# A nanobody against an acidic face of a bacterial toxin

The surface covered by the binder is a compact, acidic patch of helix and loop, flanked by a pair of tyrosines. It belongs to the toxin component of a toxin-antitoxin system from the Rhizobium/Agrobacterium group, and the binder is a nanobody of 117 residues. The structures and binding outcomes described here are all computational estimates, and none has been measured.

Target sequence: MTEKKVAHYPLEDVFACIDEDDVRATYTAYDGADDLGIETLDEMCEVIRKLTSGDLHKSMTTHADDTIWQDVYRPFIDATTQAYIKLTITNGLLIVSFKEK

Starting binder: DVQLVESGGGVVQPGGSLRLSCVASGYTFSYLSFGWYRQAPGKEREKVAHISISRKANYADSAKGRFTISRDESKNTVYLQMNSLRPEDTAAYYCRAVIPYRNREYWGQGTLVTVSS

The two are predicted to dock like this:
């Protein structure tokens, strides 16, 4: 497992996947988003579209495969609520986690 | 397909209360999350409240402290308890159901709430 403090997947590539409607989410991401009142994949994408590089917390490889990177963002989605959003690009954008921090 | 029927709207004086109901059918109730939205004349539809499958509630700032969303699994019904109503709460209120893993959403026909003297 390797970590870095810079995004592995530039946000422009993330946004391109959204623009192409090439996005999936895990069940875990759907459940976490639902608890935040974010009900659909399109709504998750609306939040992700607002990410900036300043929202990045870290990037890390998975334990099982050190060639697969995941970028973790911690944006504020309103004045009091901070989200934890984990992304990877593998045959399109995969929303790995989407939950309250 | 999910079918949603709202009821409980009406005319009420400022400071009054109403309880809106949304009866869901056509899908397993426990697999749905729900929201209440409203649209006043000349304004965009806005979210008022949401209740997750795990029964976690979220509220718009305009609703916090006055409105309560709840769900009753035994009646396949979602409620919006609206207290301390004000003229600016006047709107058509809509129930929304979502099947999260299928990225599908469904809307009711709406119920009208009028708050006036």
């Amino acid at each position: 497992m390797t970590e870095k403090k810079v995004a592995h997947y530039p946000l422009e590539d993330v946004f391109a996947c959204i623009d192409e409607d090439d996005v999936r989410a895990t069940y875990t991401a759907y459940d976490g988003a639902d608890d935040l009142g974010i009900e659909t994949l399109d709504e998750m994408c609306e939040v992700i579209r607002k990410l900036t590089s300043g929202d990045l917390h870290k990037s890390m490889t998975t334990h099982a495969d050190d060639t697969i990177w995941q970028d973790v963002y911690r944006p504020f989605i309103d004045a009091t609520t901070q989200a934890y959003i984990k992304l990877t690009i593998t045959n399109g954008l995969l929303i790995v986690s989407f939950k309250e921090k | 397909d999910v079918q949603l029927v709202e009821s409980g709207g009406g005319v009420v004086q400022p400071g009054g209360s109403l309880r809106l109901s949304c009866v869901a059918s056509g899908y397993t109730f426990s697999y749905l999350s729900f929201g209440w939205y409203r649209q006043a004349p000349g304004k965009e539809r806005e979210k008022v409240a949401h209740i997750s499958i795990s029964r976690k509630a979220n509220y718009a700032d305009s609703a916090k402290g006055r409105f309560t969303i709840s769900r009753d699994e035994s009646k396949n019904t979602v409620y919006l308890q609206m207290n301390s109503l004000r003229p600016e709460d006047t709107a058509a209120y809509y129930c929304r159901a979502v099947i999260p893993y299928r990225n599908r959403e469904y809307w009711g026909q709406g119920t009208l709430v009028t708050v006036s003297s």

Residues are numbered sequentially along each chain, without an antibody numbering scheme. The target presents Y27, Y30, D31, D34, D35 and L36 on helix, G37, E39 and T40 on a loop, and then L41 and E43 on helix again. In the starting design, the binder's CDR2 lies mainly against D34 and D35, while CDR3 reaches the tyrosines, E39, L41 and E43. Each trial mutates the best design so far, called the parent, and is compared with it.

## Beside the target's E39 and D34

Trial 1 makes G35D in CDR1, and the predicted interaction with the target is about the same as the parent's. The glycine only grazes the target's E39, whereas the aspartate puts a negative charge close to it. Like charges repel, but the position appears peripheral enough to tolerate this. The parent is unchanged.

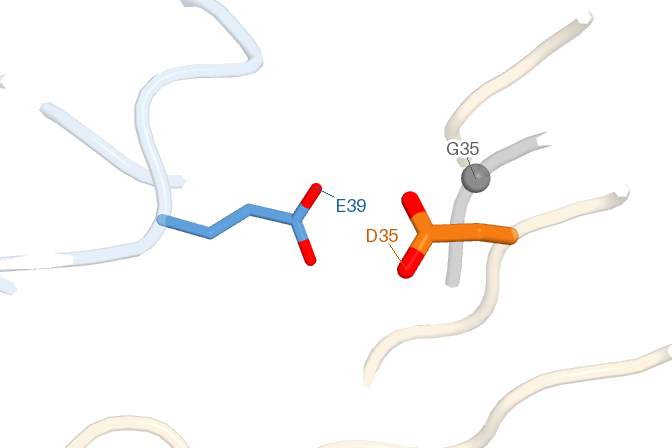
G35D beside the target's E39, with the old side chain gray, the new one orange and target residues blue, as in all the close-ups. Each close-up shows one of several predicted models, with close polar atoms joined by dashes; the text goes by what most predictions agree on, which may be fewer bonds.

Trial 2 combines G35I with I53T in CDR2, giving a predicted binder roughly equivalent to the parent. The isoleucine at 35 now rests on the target's E39, and position 53 keeps its hydrogen bond to D34, which uses the binder's backbone. However, the binder's H50 loses its bond to the D34 backbone and R96 its salt bridge to E39, so gains and losses may cancel. Neither mutation is kept.

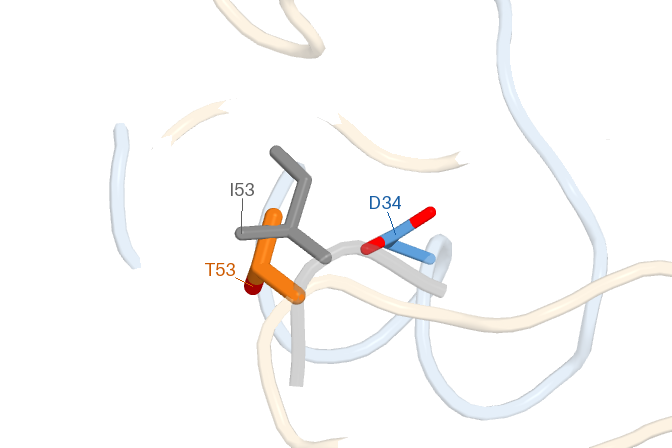
I53T beside the target's D34.

## CDR3 and the helical flanks

Trial 3 introduces N103D, and predicted affinity rises. The asparagine hydrogen-bonds to the backbone of the target's L41. The aspartate retains that bond, adds one to Y30, and sits against Y30, T40 and L41. A carboxylate is a good acceptor for a tyrosine hydroxyl, and the closer fit may explain why an acid is welcome on so acidic a target. This design becomes the parent.

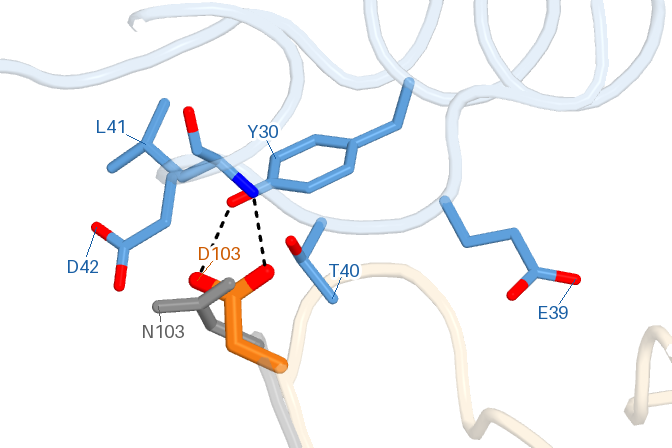
N103D among the target's Y30, E39, T40, L41 and D42.

In trial 4, Y101L makes predicted binding weaker. The binder's tyrosine lies against the target's Y27, Y30 and D31 and hydrogen-bonds to D31. Leucine still meets the aromatic rings but leaves the aspartate, and a new bond from framework Y37 to the target's E39 does not compensate. Position 101 seems to need a polar group for D31, and the parent stands.

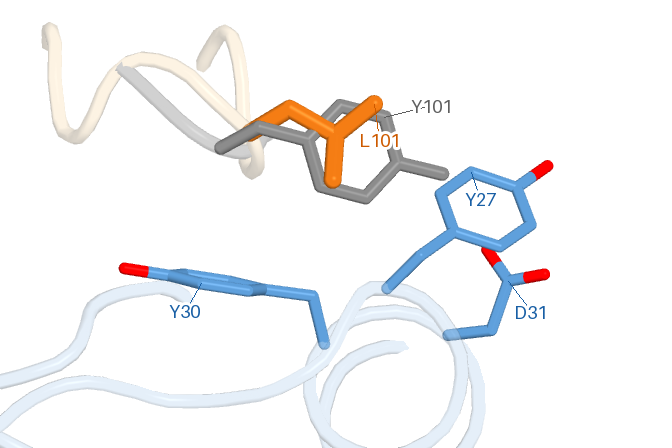
Y101L beside the target's Y27, Y30 and D31.

Trial 5 pairs S33M in CDR1 with V98Q, and the modelled hold on the target is looser. Methionine trades the serine's hydrogen bond to the target's D34 for packing on D34 and E39. Glutamine trades the valine's packing on E39 for a bond to its backbone. The binder's R96 also loses its salt bridge to E43. The cost cannot be assigned to either mutation, and both are dropped.

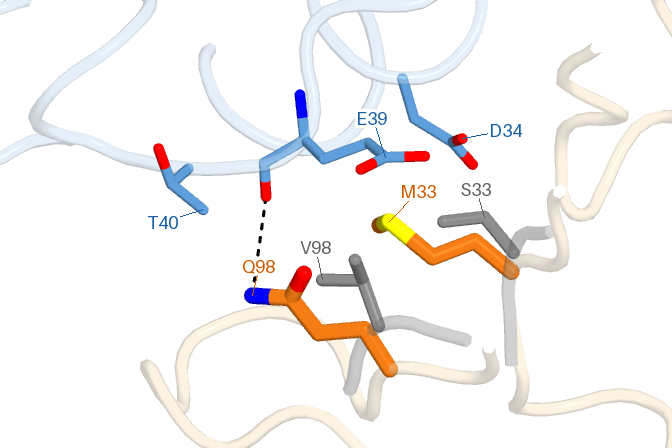
S33M and V98Q near the target's D34, E39 and T40.

Once R96K and Y101R are made in trial 6, the predicted interaction is strengthened. R96 bridges the target's E39 and E43; the lysine engages E39 alone, while framework K47 takes up E43. At 101, arginine stays against Y27, leaves Y30, and replaces the hydrogen bond to D31 with a salt bridge. The binder's Y37 also bonds to E39, although D103 loses its bond to Y30. Better charge pairing is a plausible cause, but the mutations share the credit and are carried forward together.

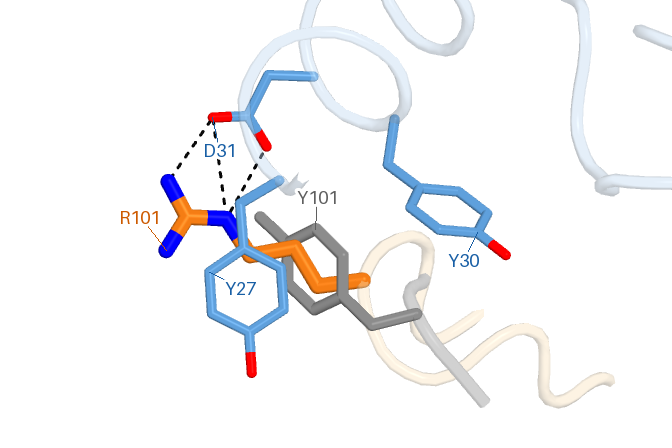
Y101R beside the target's Y27, Y30 and D31.

Trial 7 adds V98I and R102L, which make a better predicted binder than the parent. Isoleucine lies on the target's E39 as valine does, with an extra carbon. Position 102 has no consistent target contact before or after, and the binder's K96 stops packing on E39. The contacts do not explain the gain, which could reflect a snugger fit at 98 or a change in the loop's conformation. Both mutations enter the parent.

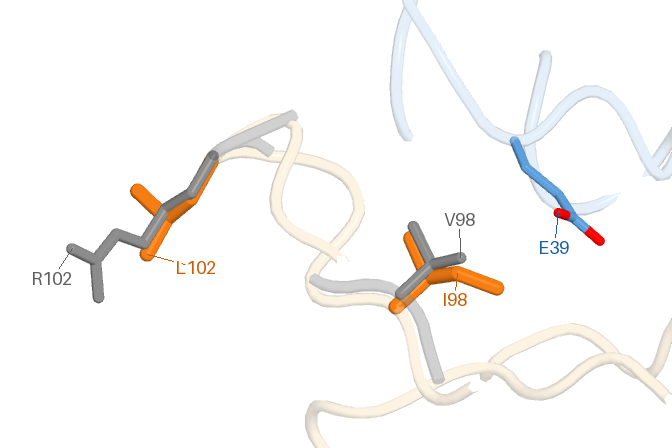
V98I and R102L, with the target's E39.

## CDR2 and CDR3 around the acidic patch

With N58R in CDR2 and R101L introduced in trial 8, predicted affinity falls sharply. The binder's N58 rests on the target's L36 and G37. Arginine keeps L36, leaves G37, bonds to the D35 backbone and to T81, and forms a salt bridge with the target's E100. Leucine at 101 keeps Y27 but gives up the salt bridge to D31. That loss echoes trial 4, although N58R may contribute too, and the pair is discarded.

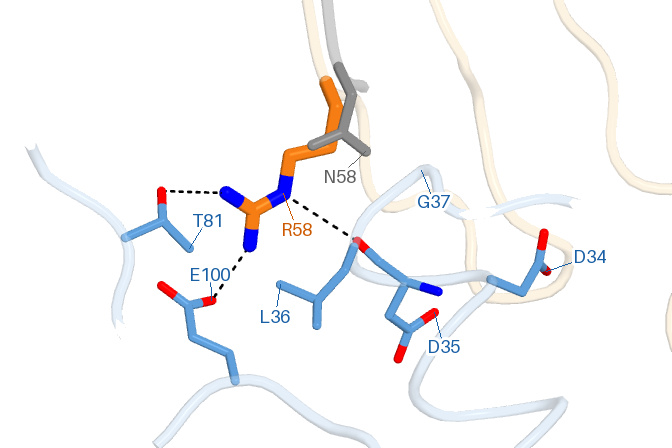
N58R among the target's D34, D35, L36, G37, T81 and E100.

In trial 9, H50N makes predicted binding much weaker. This CDR2 histidine hydrogen-bonds to the target's E39 and to the side chain and backbone of D34, while lying against G37 and E39. The shorter asparagine scarcely reaches any of them, and the binder's K47 loses its salt bridge to E43. The ring appears to span the middle of the patch and help seat its neighbors, and it is retained.

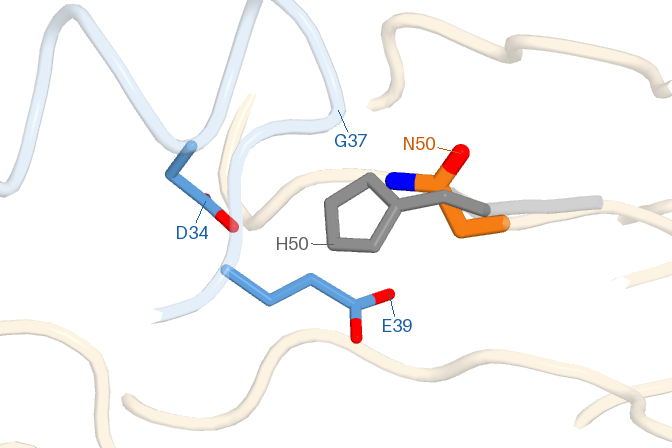
H50N facing the target's D34, G37 and E39.

Trial 10 couples N58R with I98Y, and the modelled hold is far looser. The arginine repeats its contacts from trial 8. The tyrosine keeps the isoleucine's packing on the target's E39, extends it to T40 and bonds to the E39 backbone, while the binder's Y37 stops packing on E39. The largely richer contacts do not explain the decline. N58R is common to both trials but is never tested alone, and the parent remains.

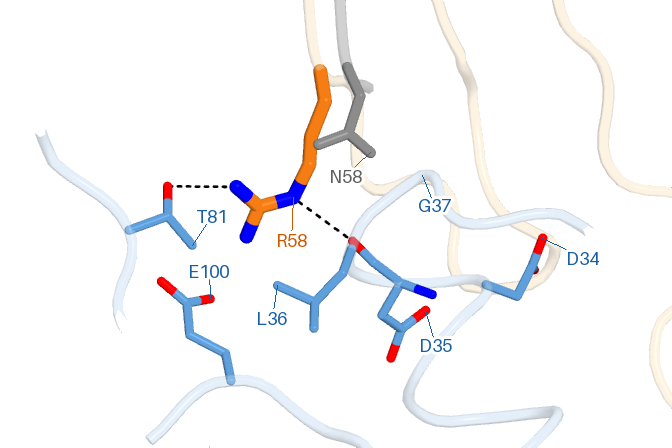
N58R with the target's D34, D35, L36, G37, T81 and E100.

Once S52N in CDR2 and D103N are made in trial 11, the predicted interaction is severely undermined. The binder's S52 nestles against the target's D34 and D35 and hydrogen-bonds to D35. Asparagine keeps the bond but not the packing, and the neighboring I53 and S54 lose their bonds to D34 and D35. At 103, reversing trial 3 removes the packing on L41 but preserves the bond to its backbone. Either mutation could be costly, and neither is kept.

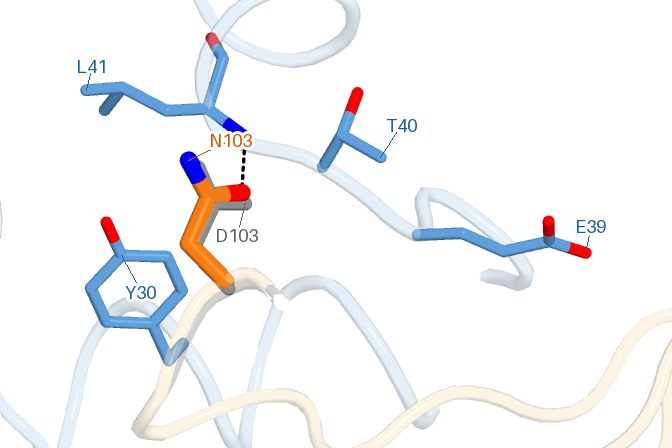
D103N beside the target's Y30, E39, T40 and L41.

Trial 12 makes S52G and R101M, giving a far poorer predicted binder than the parent. Glycine lacks the serine's hydroxyl, loses the target's D35 and only brushes D34. Methionine lies against Y27 and Y30 but cannot replace the arginine's salt bridge to D31. Each mutation deprives a target aspartate of a partner, which plausibly accounts for the result. The parent stands.

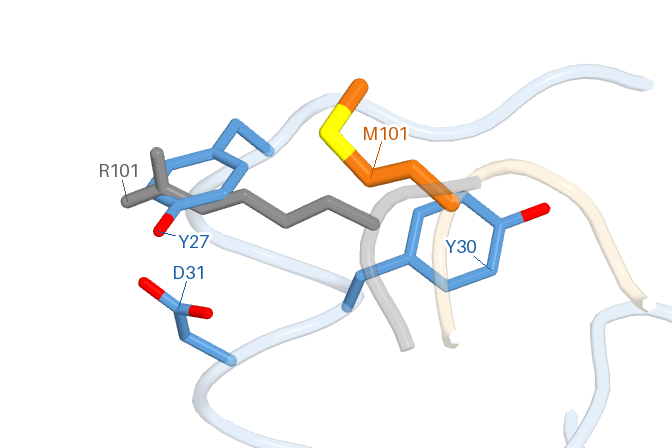
R101M beside the target's Y27, Y30 and D31.

## The L41 pocket and the central loop

With D103W introduced in trial 13, predicted affinity drops steeply. Tryptophan packs against the target's Y30 and L41, as the aspartate does, and gains a hydrogen bond to Y30, but loses the bond to the L41 backbone. Since asparagine keeps that bond and still trails aspartate in trial 3, small size and charge may matter as well. The aspartate stays.

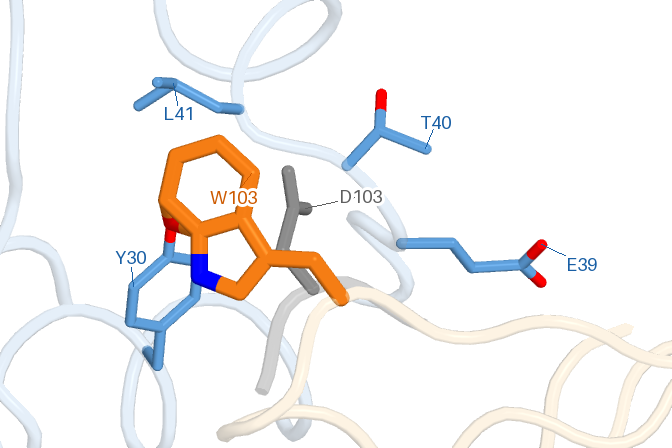
D103W among the target's Y30, E39, T40 and L41.

In trial 14, G35Y makes predicted binding much weaker. Where glycine hardly meets the target, tyrosine lies on E39 and bonds to the backbone of G37. Established contacts give way: the binder's K47 loses its bond to that backbone, H50 its bond to E39, and Y37 its packing on E39. The binder's E105 also ends up near the like-charged E39. Aspartate and isoleucine are tolerated here in earlier parents, so the ring is probably too bulky. Glycine is retained.

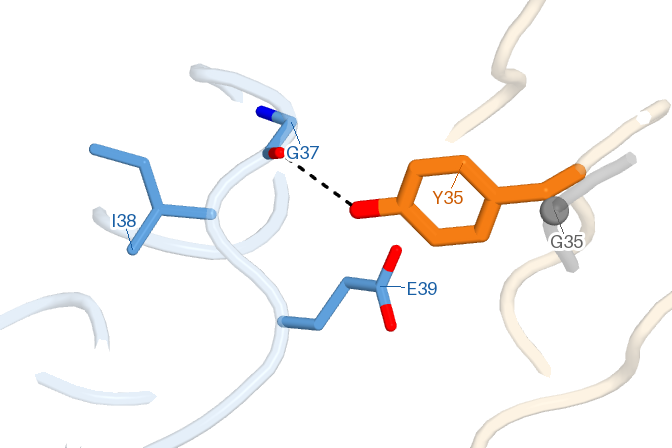
G35Y against the target's G37, I38 and E39.

## CDR2 and its neighbors along the target's D34 to G37

Trial 15 makes S52P alone, and the modelled hold is far looser. Proline still rests on the target's D34 and D35 but cannot donate the serine's hydrogen bond to D35. The binder's H50 also loses its bonds to E39 and the D34 backbone, perhaps because the rigid ring reshapes the loop. The parent keeps its serine.

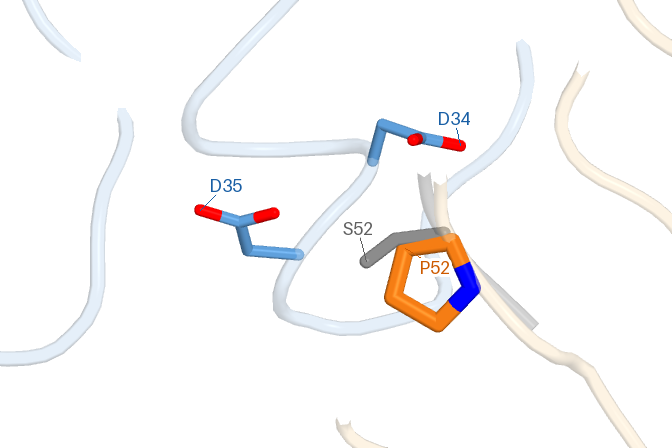
S52P against the target's D34 and D35.

Once S52Y and N58M are made in trial 16, the predicted interaction is greatly undermined. The parent's S52 sits against the target's D34 and D35, and its N58 against L36 and G37. The variant cannot be placed reliably on the target, so its contacts are unknown. Crowding by the larger side chains is only a conjecture, and both are dropped.

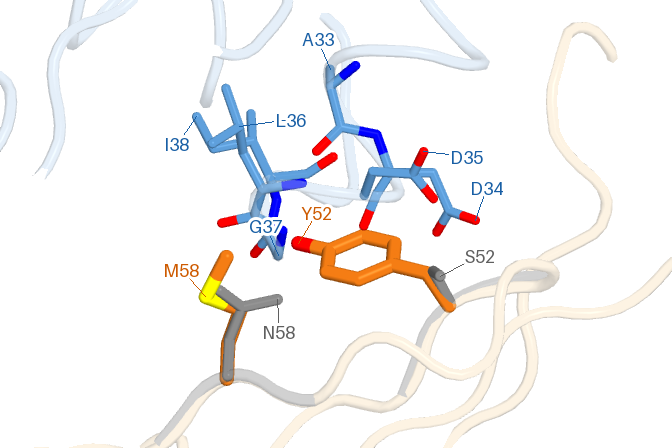
S52Y and N58M, laid onto the parent's pose, near the target's A33, D34, D35, L36, G37 and I38.

Trial 17 combines N58Q with D103V, giving a much poorer predicted binder than the parent. Glutamine preserves the asparagine's packing on the target's L36 and G37 and adds a bond to the D35 backbone. Valine keeps Y30 but loses both the packing on L41 and the bond to its backbone. The visible losses lie at 103, though a cost at 58 cannot be excluded. The parent is unchanged.

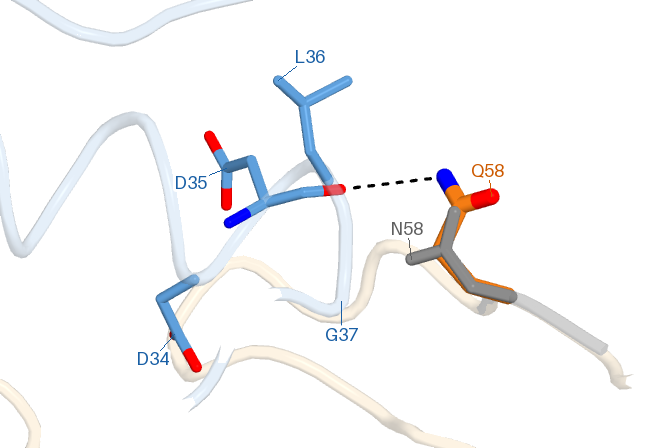
N58Q beside the target's D34, D35, L36 and G37.

With I53V introduced in trial 18, predicted affinity holds about steady. The hydrogen bond to the target's D34 comes from the binder's backbone and survives the shorter side chain, as it does with threonine in trial 2. The parent keeps its isoleucine.

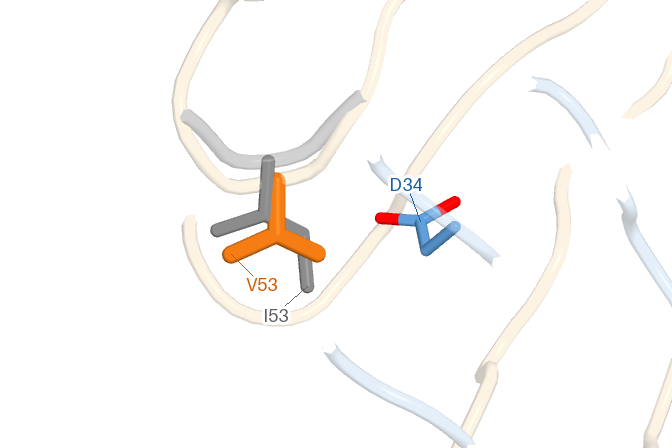
I53V beside the target's D34.

## The interface as a whole

The best design is the parent established in trial 7, carrying R96K, V98I, Y101R, R102L and N103D, all in CDR3. It is predicted to bind far better than the starting design, and its interface is modelled with confidence.

Final binder: DVQLVESGGGVVQPGGSLRLSCVASGYTFSYLSFGWYRQAPGKEREKVAHISISRKANYADSAKGRFTISRDESKNTVYLQMNSLRPEDTAAYYCKAIIPRLDREYWGQGTLVTVSS

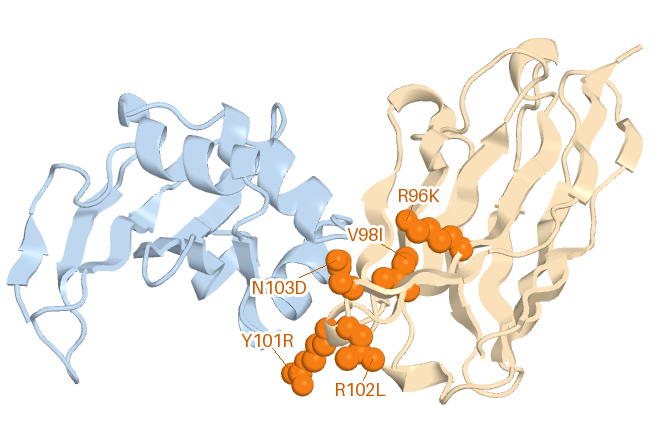
The final complex, with the target pale blue, the binder pale orange and side chains that differ from the start as orange spheres.

The predictions favor a binder that meets the target's acids with well-placed hydrogen-bond donors and positive charges. At the center, they favor histidine at binder position 50, spanning the target's D34 and E39, and a small hydroxyl at 52 for D35. The binder's S33, S54 and the backbone of 53 complete this network, while Y37, K47 and K96 surround the target's E39, with K47 also reaching E43.

On the flanks, the predictions favor a side chain at binder position 101 that both lies against the target's Y27 and bonds to D31, with arginine in the best design. They favor aspartate at 103 beside Y30 and L41, and are consistent with a modest aliphatic residue at 98 over E39. Position 53 tolerates similar branched side chains, and the contribution of leucine at 102 is unresolved.

They disfavor bulky rings at binder positions 35 and 103, shortening H50 to asparagine, replacing S52, and purely hydrophobic residues at 101. Longer side chains at 58 also accompany large predicted losses, though always alongside another mutation. Added contacts alone are a poor guide on this surface, where the predictions favor keeping the polar network around the target's D31, D34, D35 and E39 intact.